Nanobody against an Smr domain-containing protein: variant-by-variant notes on the interface

The target is an Smr domain-containing protein, and the binder is a 119-residue nanobody. Both are numbered sequentially along the chains shown here.

Target sequence: MLRTIDIAHAGQTSSEAIILLEVAISKAKEEGVVAVKIIHGLGSGSIAEKVRSWAQEQKGRFKAVIPGEDYNAFNKDAVNMRSEISNKQDRDFNSRNPGVTIFWL

Starting nanobody sequence: QVQLQESGGGLVQSGGSLRLSCAASRNISSIDFMGWYRQAPGNQRELVASITSYGKLNYVDSVKGRFTISRDIAENTVYLQMNSLNPEDTAVYYCKGILLLPTYVEAYWGKGTQVTVSS

Predicted starting complex, target first:
């Protein structure tokens, strides 16, 4: 199961967004979810930048972290993650969407 | 729908203490984020302290060691214990709740309670 959560579009500050990201990941792990797509939007100094920076600090916590721009058939982690997902319909696959980051749990 | 109501504000002398309460209209164990914010005149509303549904606490540096956020699930209430108050803590204090929904987040605010710290 790929769970999608938008943390960017209700007026959150970047600090709130990171706190909510951690809650979203904890919920997904507790429920046995395979992967989480976080919608964070675009832009420098934004929620996107903080999510990507936070992800880099999480060494060893995830099977992979897949930026939306690399979520394609040429990314081995993306292909392997999708082999664990029964419903493979996903408009962001092969779309190079930098507004999302995917966490393979 | 979540309704939030703050109470416990008032006038206190520098060095004093107050405890703020935020009563929620639903089970607070199901609210993913609860936070206290404050806004002094002419300033932007700022986060002061927060607690998540998984129990993680956050504080802004200016209140660390002086303020404690907590919750009482049986009473559906989040508290802010404020000790060693100084005039710079004077503000309207707001409670905020955030729910993670399947595709987005939804935020709810209380009406605010005034805290005034005199020198």
């Amino acid at each position: 199961m790929l769970r999608t959560i938008d943390i960017a579009h209700a007026g959150q500050t970047s600090s709130e967004a990171i706190i909510l990201l951690e809650v979203a990941i904890s919920k997904a792990k507790e429920e046995g979810v395979v992967a989480v797509k976080i919608i964070h939007g675009l832009g420098s100094g934004s929620i996107a930048e903080k999510v990507r920076s936070w992800a880099q600090e999480q060494k060893g916590r995830f099977k992979a972290v897949i930026p939306g721009e690399d979520y394609n058939a040429f990314n081995k982690d993306a292909v392997n993650m999708r082999s664990e997902i029964s419903n493979k319909q996903d408009r962001d696959f092969n779309s190079r969407n930098p507004g999302v980051t995917i966490f393979w749990l | 729908q979540v309704q939030l109501q703050e109470s416990g504000g008032g006038l206190v002398q520098s060095g004093g203490s107050l405890r703020l309460s935020c009563a929620a209209s639903r089970n607070i164990s199901s609210i993913d984020f609860m936070g206290w914010y404050r806004q002094a005149p002419g300033n932007q509303r700022e986060l002061v302290a927060s607690i998540t549904s998984y129990g993680k606490l956050n504080y802004v540096d200016s209140v660390k060691g002086r303020f404690t956020i907590s919750r009482d699930i049986a009473e559906n209430t989040v508290y802010l214990q404020m000790n060693s108050l100084n005039p710079e803590d004077t503000a309207v204090y707001y409670c905020k709740g955030i729910l993670l929904l399947p595709t987005y987040v939804e935020a709810y605010w209380g009406k605010g309670t005034q805290v005034t710290v005199s020198s």

The structures and the binding outcomes below were all computed, not measured, so any of them could be wrong. The modelled site was mostly one helical face of the target, running from Glu16 to Glu30, with the strand residues Thr4, Ile5 and Asp6 beside it. That face mixes greasy residues (Ile19, Leu20, Val23, Ala24) with charged ones (Glu16, Glu22, Lys27, Glu30). In the starting nanobody, CDR1 supplied Asp32 and Phe33, CDR2 supplied Thr52, Tyr54 and Lys56, and CDR3 supplied Lys96, Ile98, Leu100 and Thr103. Framework Tyr37 hydrogen-bonded to Glu16. Each variant was built on the best design so far, called the baseline, which at first was the starting nanobody.

1. This variant combined Asp32→Leu in CDR1, Lys56→Arg in CDR2 and Leu100→Tyr in CDR3. It was far less likely to bind, by the model, and the baseline stayed put. In the baseline, Asp32 formed a salt bridge with target Lys27, Lys56 formed one with target Glu22, and Leu100 lay against Leu20, Val23 and Ala24. The model found no reliable placement for the variant, so there were no new contacts to compare. Losing the negative charge opposite Lys27 may have contributed, but three mutations at once can't be separated.

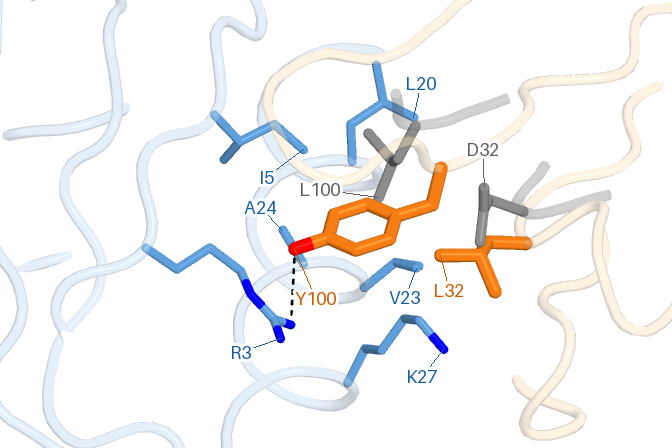
Asp32→Leu and Leu100→Tyr, with the old side chains in gray, the new ones in orange and target residues including Leu20, Val23 and Lys27 in blue. The close-ups each come from a single predicted structure, whose polar contacts are dashed; the text goes by what most predictions agree on, which may be fewer bonds.

2. Next came Phe33→Leu in CDR1 with Pro102→Arg and Thr103→Arg in CDR3. The trio was predicted to bind worse, and the baseline was kept. Leu33 still touched target Ile19 and also reached Leu20. Arg102 stayed at the fringe of Thr4 and Ile5, as Pro102 had, and residue 103 kept its backbone-to-backbone hydrogen bond with Asp6. With so little lost, the contacts don't explain the drop.

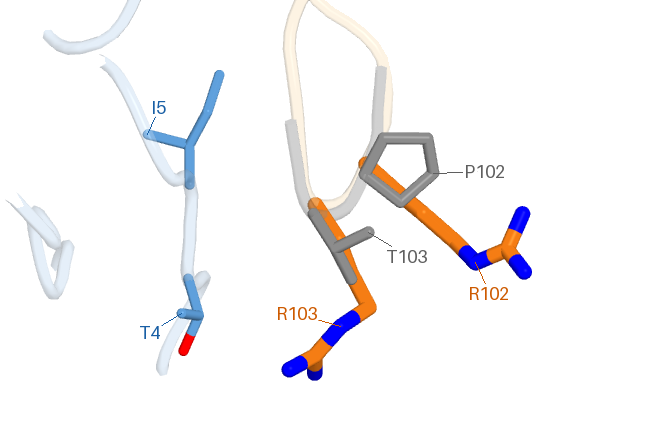
Pro102→Arg and Thr103→Arg, shown near target Thr4 and Ile5.

3. Here a single CDR2 mutation was made, Ser53→Ile. It was expected to help, and it became the new baseline. Residue 53 sat at the edge of target Val23 both before and after, so its own listed contact hardly changed. Elsewhere, Phe33 now reached Leu20 as well as Ile19, while the backbone hydrogen bond between Thr103 and Asp6 dropped out. A likely reason for the gain is that a larger, greasy side chain suits the neighborhood of Val23 better than a small polar one.

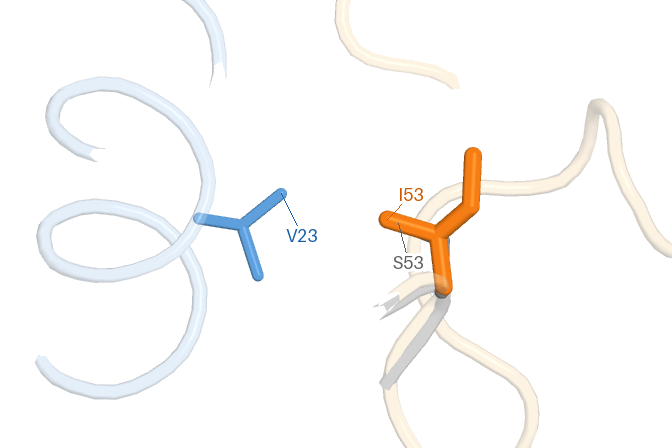
Ser53→Ile beside target Val23.

4. Asp32→Glu was tried alone, swapping one acid for a slightly longer one. The model called it a tie, and the baseline was unchanged. Glu32 kept both the contact with target Val23 and the salt bridge with Lys27, and the Thr103–Asp6 backbone hydrogen bond reappeared. The unchanged negative charge probably accounts for the even result.

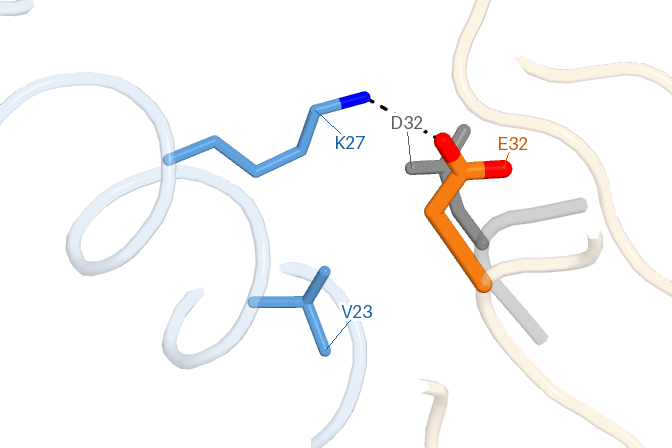
Asp32→Glu, with target Val23 and Lys27.

5. Tyr54→Phe, in CDR2, removed just a hydroxyl group. Predicted binding was about level, so the baseline stayed. Tyr54 had lain against target Val23, Ser26, Lys27 and Glu30, with hydrogen bonds to Glu30 and to the backbone of Lys27. Phe54 kept all four packing contacts and lost both hydrogen bonds. The aromatic ring seems to do most of the work here.

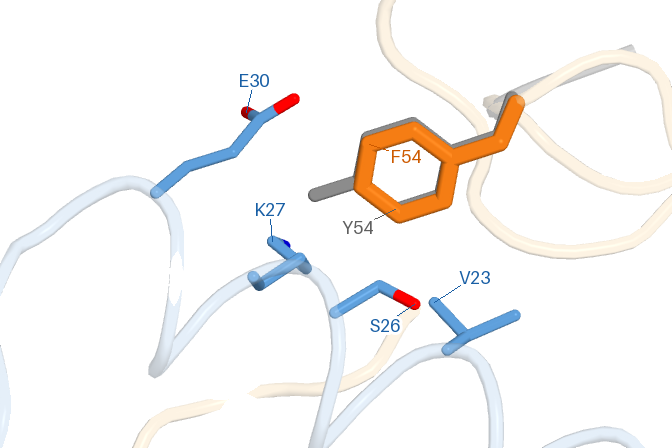
Tyr54→Phe, with target Val23, Ser26, Lys27 and Glu30.

6. Val105→Gly trimmed a side chain near the end of CDR3. It made no real difference to predicted binding, and the baseline was retained. Val105 had made only marginal contact with target Ile5, Asp6, Ala10, Gln12 and Leu20; Gly105 kept just the edges of Asp6 and Ala10. Such light contacts were probably worth little to begin with.

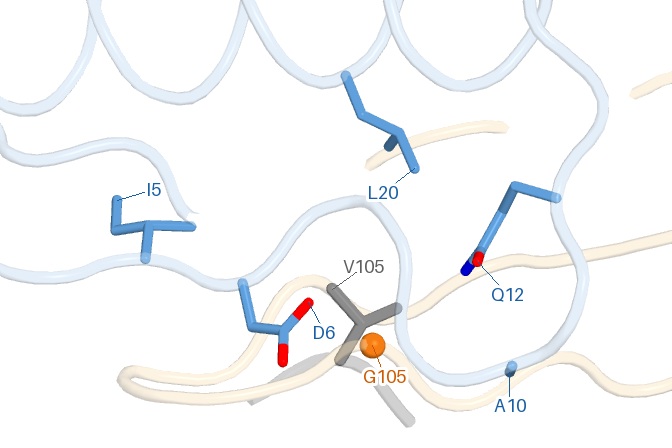
Val105→Gly, with target Ile5, Asp6, Ala10, Gln12 and Leu20.

7. This variant joined Asn58→Phe in CDR2 to Lys96→Tyr and Leu100→Trp in CDR3. It was predicted to bind much worse, and the baseline held. Before the change, Asn58 touched target Ile19, Lys96 formed a salt bridge with Glu16, and Leu100 was buried among Ile5, Leu20, Val23 and Ala24. The model could not place the variant with any certainty. Removing the positive charge facing Glu16 is one plausible cause, though nothing here isolates it.

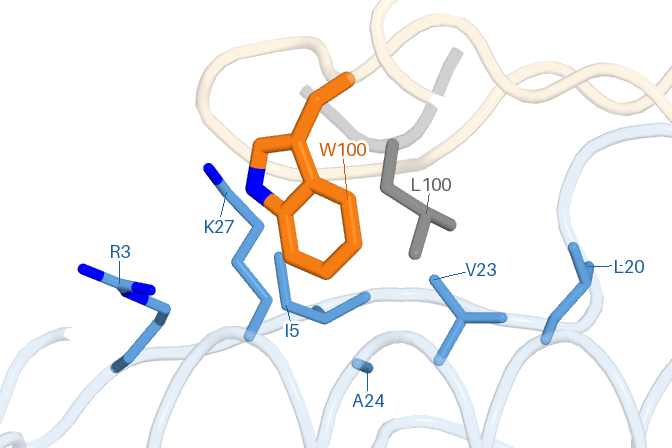
Leu100→Trp, with target residues including Ile5, Leu20, Val23 and Ala24.

8. Asp32→Phe was paired with Lys96→Arg. By the model, the pair was far less likely to bind, and the baseline stayed. Phe32 still lay against target Val23 and Lys27 but could form no salt bridge. Arg96 kept the salt bridge with Glu16 and added a hydrogen bond to the backbone of Gly11. Leu100 lost Leu20, and Tyr54 lost its hydrogen bond to the backbone of Lys27. Since Arg96 held its charge contact, the missing acid at 32 is the likelier problem, but the pair was not split.

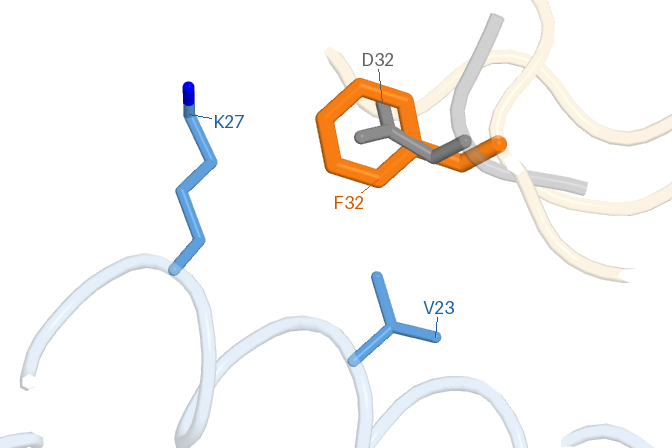
Asp32→Phe, with target Val23 and Lys27.

9. Asp32→Leu was now tested by itself. It was expected to hurt badly, and the baseline was kept. Leu32 still touched target Val23, but the salt bridge with Lys27 was gone. Leu100 also shifted, losing Leu20, Val23 and Ala24 and picking up Lys27. With only one mutation, the loss belongs to position 32, and the likely reason is that a greasy side chain cannot answer the charge on Lys27.

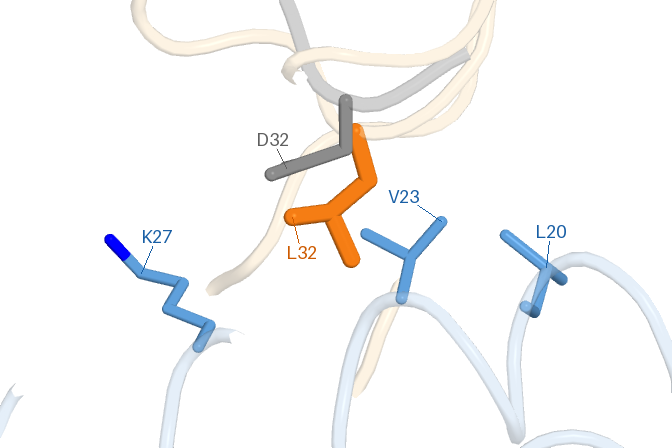
Asp32→Leu, with target Leu20, Val23 and Lys27.

10. Asp32→Arg, Leu100→Ala and Leu101→Lys were made together. This variant was predicted to bind far worse, and the baseline did not change. The mutations replaced an acid facing target Lys27, a CDR3 side chain packed on Ile5, Leu20, Val23 and Ala24, and a neighbor that only grazed Ile5. No dependable pose emerged. Putting a positive charge opposite Lys27 should be repulsive, which may be part of the story.

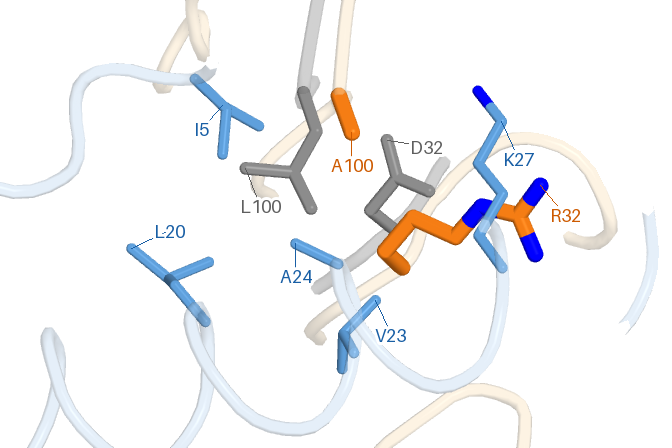
Asp32→Arg and Leu100→Ala, with target residues including Ile5, Leu20, Val23 and Lys27.

11. Phe33→Met, Ser50→Met and Val105→Tyr brought in three larger or more flexible side chains. The set was less likely to bind, by the model, so the baseline remained. Locally the contacts grew: Met33 added target Val23, Met50 packed on Ile19, and Tyr105 reached Ile7, His9, Gln12 and Leu20, with a hydrogen bond to Gln12. Elsewhere, Asp32 lost Val23 and Ile98 lost Leu20. The new contacts may have come at the expense of older ones.

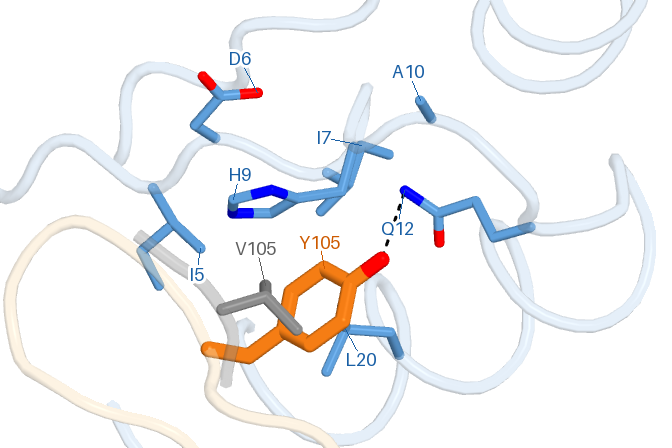
Val105→Tyr, with target residues including Ile7, His9, Gln12 and Leu20.

12. Tyr54→Ser took away the whole ring at position 54. It was expected to hurt, and the baseline was kept. Ser54 had no lasting contact with the target, whereas Tyr54 had covered Val23, Ser26, Lys27 and Glu30 and made two hydrogen bonds. Serine is probably too small to fill that space.

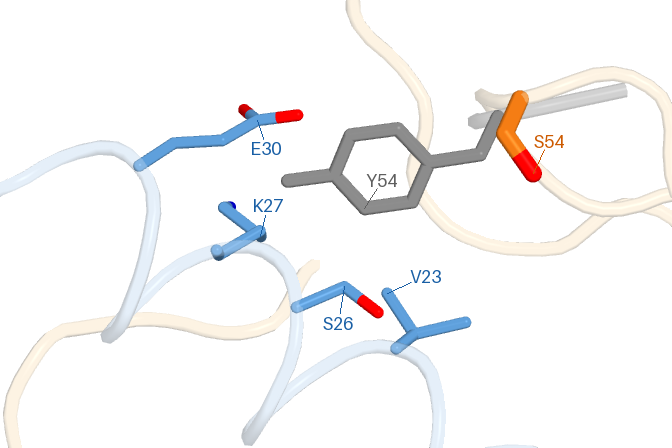
Tyr54→Ser, with target Val23, Ser26, Lys27 and Glu30.

13. Ser50→Thr, Tyr54→Arg and Tyr104→Lys were combined. Predicted binding fell sharply, and the baseline stood. Thr50 still only brushed target Ile19, and Lys104 lost the slight touch Tyr104 had on Ile5. Arg54 formed a salt bridge with Glu30 but gave up the packing on Val23, Ser26 and Lys27. One salt bridge may not replace an aromatic ring there, although the other two mutations cloud the reading.

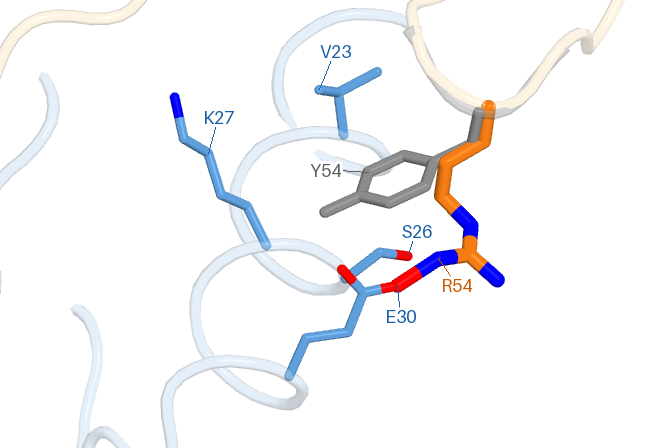
Tyr54→Arg, with target Val23, Ser26, Lys27 and Glu30.

14. Val105→Pro was tried alone. The model saw essentially no change, and the baseline was retained. Pro105 packed on target Asp6 and Ala10, where Val105 had made only glancing contact. Tyr104 picked up His9, while Phe33 let go of Leu20. These small gains and losses may simply have offset each other.

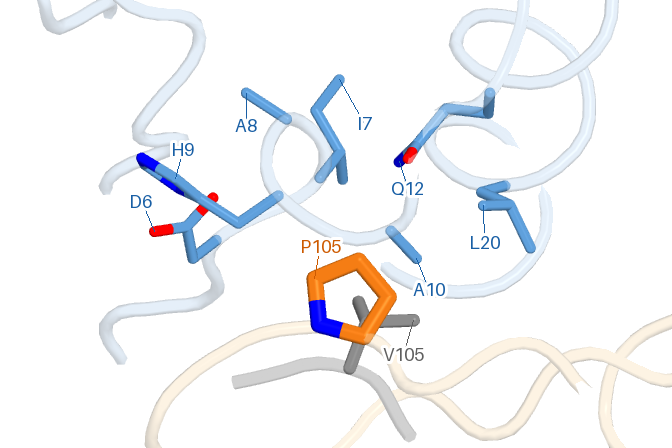
Val105→Pro, with target residues including Asp6, His9, Ala10 and Gln12.

15. Tyr54→Phe returned, this time with Leu100→Phe and Pro102→Arg. The trio was predicted to bind better and became the new baseline. Phe54 again kept the ring contacts without the hydrogen bonds. Phe100 covered the same target residues as Leu100 (Ile5, Leu20, Val23 and Ala24), and Arg102 stayed at the edge of Thr4 and Ile5. The Thr103–Asp6 backbone hydrogen bond returned, while Asp32 lost its contact with Val23. A bulkier aromatic in the greasy patch may have helped, but the credit can't be assigned to one mutation.

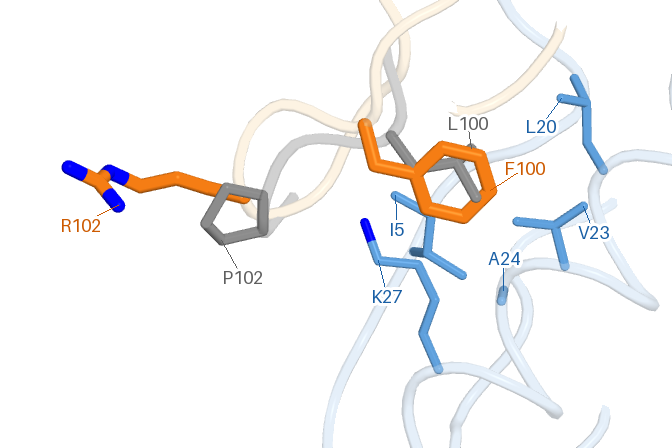
Leu100→Phe and Pro102→Arg, with target residues including Ile5, Leu20, Val23 and Ala24.

16. Phe100→Leu was combined with Tyr104→Arg and Val105→Ser. This variant was predicted to bind worse, so the baseline stayed. Leu100 lost target Ile5, Arg104 kept only a faint touch on Asp6, and Ser105 gained a hydrogen bond to Gln12. Asp32 regained Val23, but the Thr103–Asp6 backbone hydrogen bond vanished. The smaller side chain at 100 may have filled the patch less well; the grouping leaves that open.

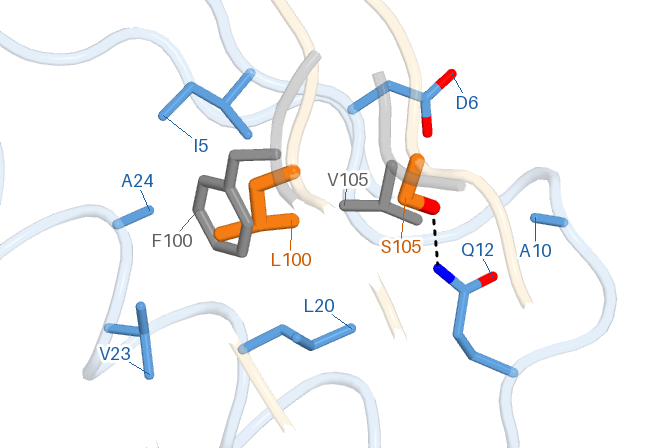
Phe100→Leu and Val105→Ser, with target residues including Ile5, Gln12, Leu20 and Val23.

17. Asp32→Glu was paired with Phe54→Tyr, restoring the original tyrosine. The pair was more likely to bind, by the model, and became the new baseline. Glu32 held the salt bridge with target Lys27 and also touched Val23. Tyr54 packed on Ser26 and Lys27 and regained its hydrogen bonds to Glu30 and to the backbone of Lys27, though it no longer packed on Val23 or Glu30. The extra polar contacts may have helped, but the two mutations were not separated on this background.

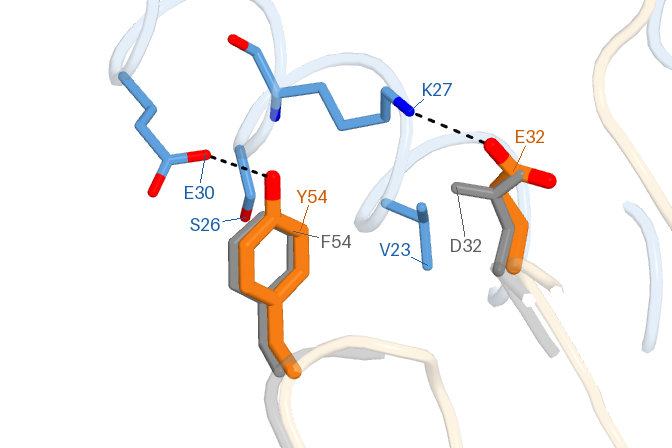
Asp32→Glu and Phe54→Tyr, with target Val23, Ser26, Lys27 and Glu30.

18. Lys96→Asn, Phe100→Ile and Tyr104→Trp all fell in CDR3. Together they were expected to hurt badly, and the baseline was kept. Asn96 made no durable contact, so the salt bridge with target Glu16 was lost. Ile100 kept Ile5, Leu20, Val23 and Ala24 but not Lys27, which Phe100 had also covered. Trp104 merely skimmed Asp6. The lost charge pair is a reasonable suspect, not a proven one.

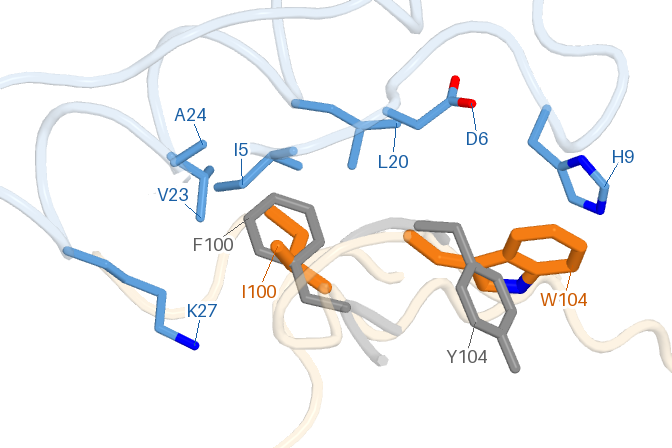
Phe100→Ile and Tyr104→Trp, with target residues including Ile5, Asp6, Leu20 and Lys27.

19. Phe100→Leu and Tyr104→Arg were tried as a pair. Predicted binding was much worse, and the baseline held. Leu100 kept target Ile5, Leu20, Val23 and Ala24 but lost Lys27, and Arg104 still only grazed Ile5 and Asp6. Thr103 lost its packing on Thr4, while Tyr54 gained Glu30. These modest shifts don't fully account for so large a drop.

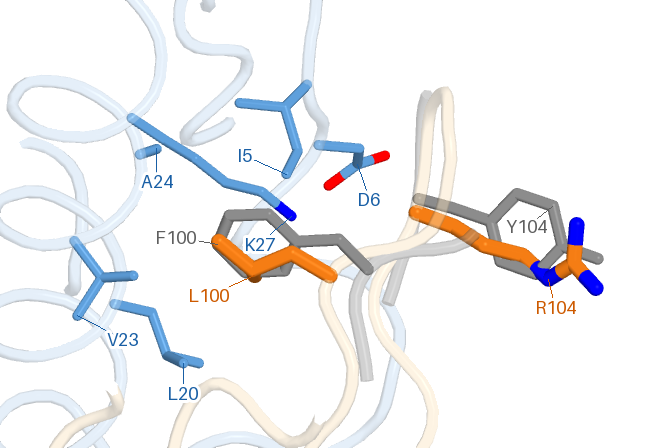
Phe100→Leu and Tyr104→Arg, with target residues including Ile5, Asp6, Leu20 and Lys27.

The best design overall was therefore variant 17. It differs from the starting nanobody by Asp32→Glu, Ser53→Ile, Leu100→Phe and Pro102→Arg, and is predicted to bind far better than it.

Final nanobody sequence: QVQLQESGGGLVQSGGSLRLSCAASRNISSIEFMGWYRQAPGNQRELVASITIYGKLNYVDSVKGRFTISRDIAENTVYLQMNSLNPEDTAVYYCKGILFLRTYVEAYWGKGTQVTVSS

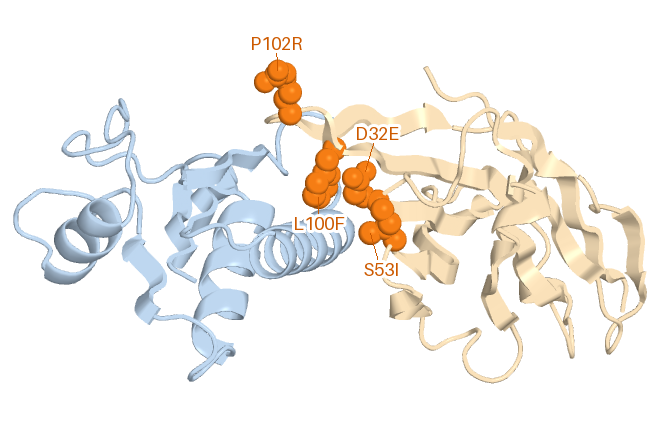
The whole final complex, with the target in pale blue, the nanobody in pale orange and the side chains that differ from the start as orange spheres.

What this target wants from a binder, as far as the predictions go, is matched charges around a greasy center. The clearest demand is an acid at position 32 to face target Lys27: Asp and Glu both served, Leu alone was heavily penalized, and Phe and Arg failed in combinations. Position 54 favors an aromatic ring over Val23, Ser26, Lys27 and Glu30. Tyr and Phe were close to interchangeable when swapped alone, Ser was worse, and Arg failed alongside other mutations.

At position 100, the predictions favor a large greasy side chain against Ile5, Leu20, Val23 and Ala24. Phe is in the best design, but it was never tested alone, and neither were the alternatives. Lys96 is best left to pair with Glu16; every variant that changed it did much worse, always with other mutations present. Ile53 is the one improvement that a single mutation established. Lys56, facing Glu22, also looks worth keeping, on thinner evidence.

Position 105 tolerated Gly and Pro, so it seems a poor place to look for gains. Arg102 appeared in both a losing and a winning group, so its own effect is unknown. The things to avoid are a greasy or positive side chain opposite Lys27, a small one at 54, and changes to Tyr104, which appeared only in losing groups.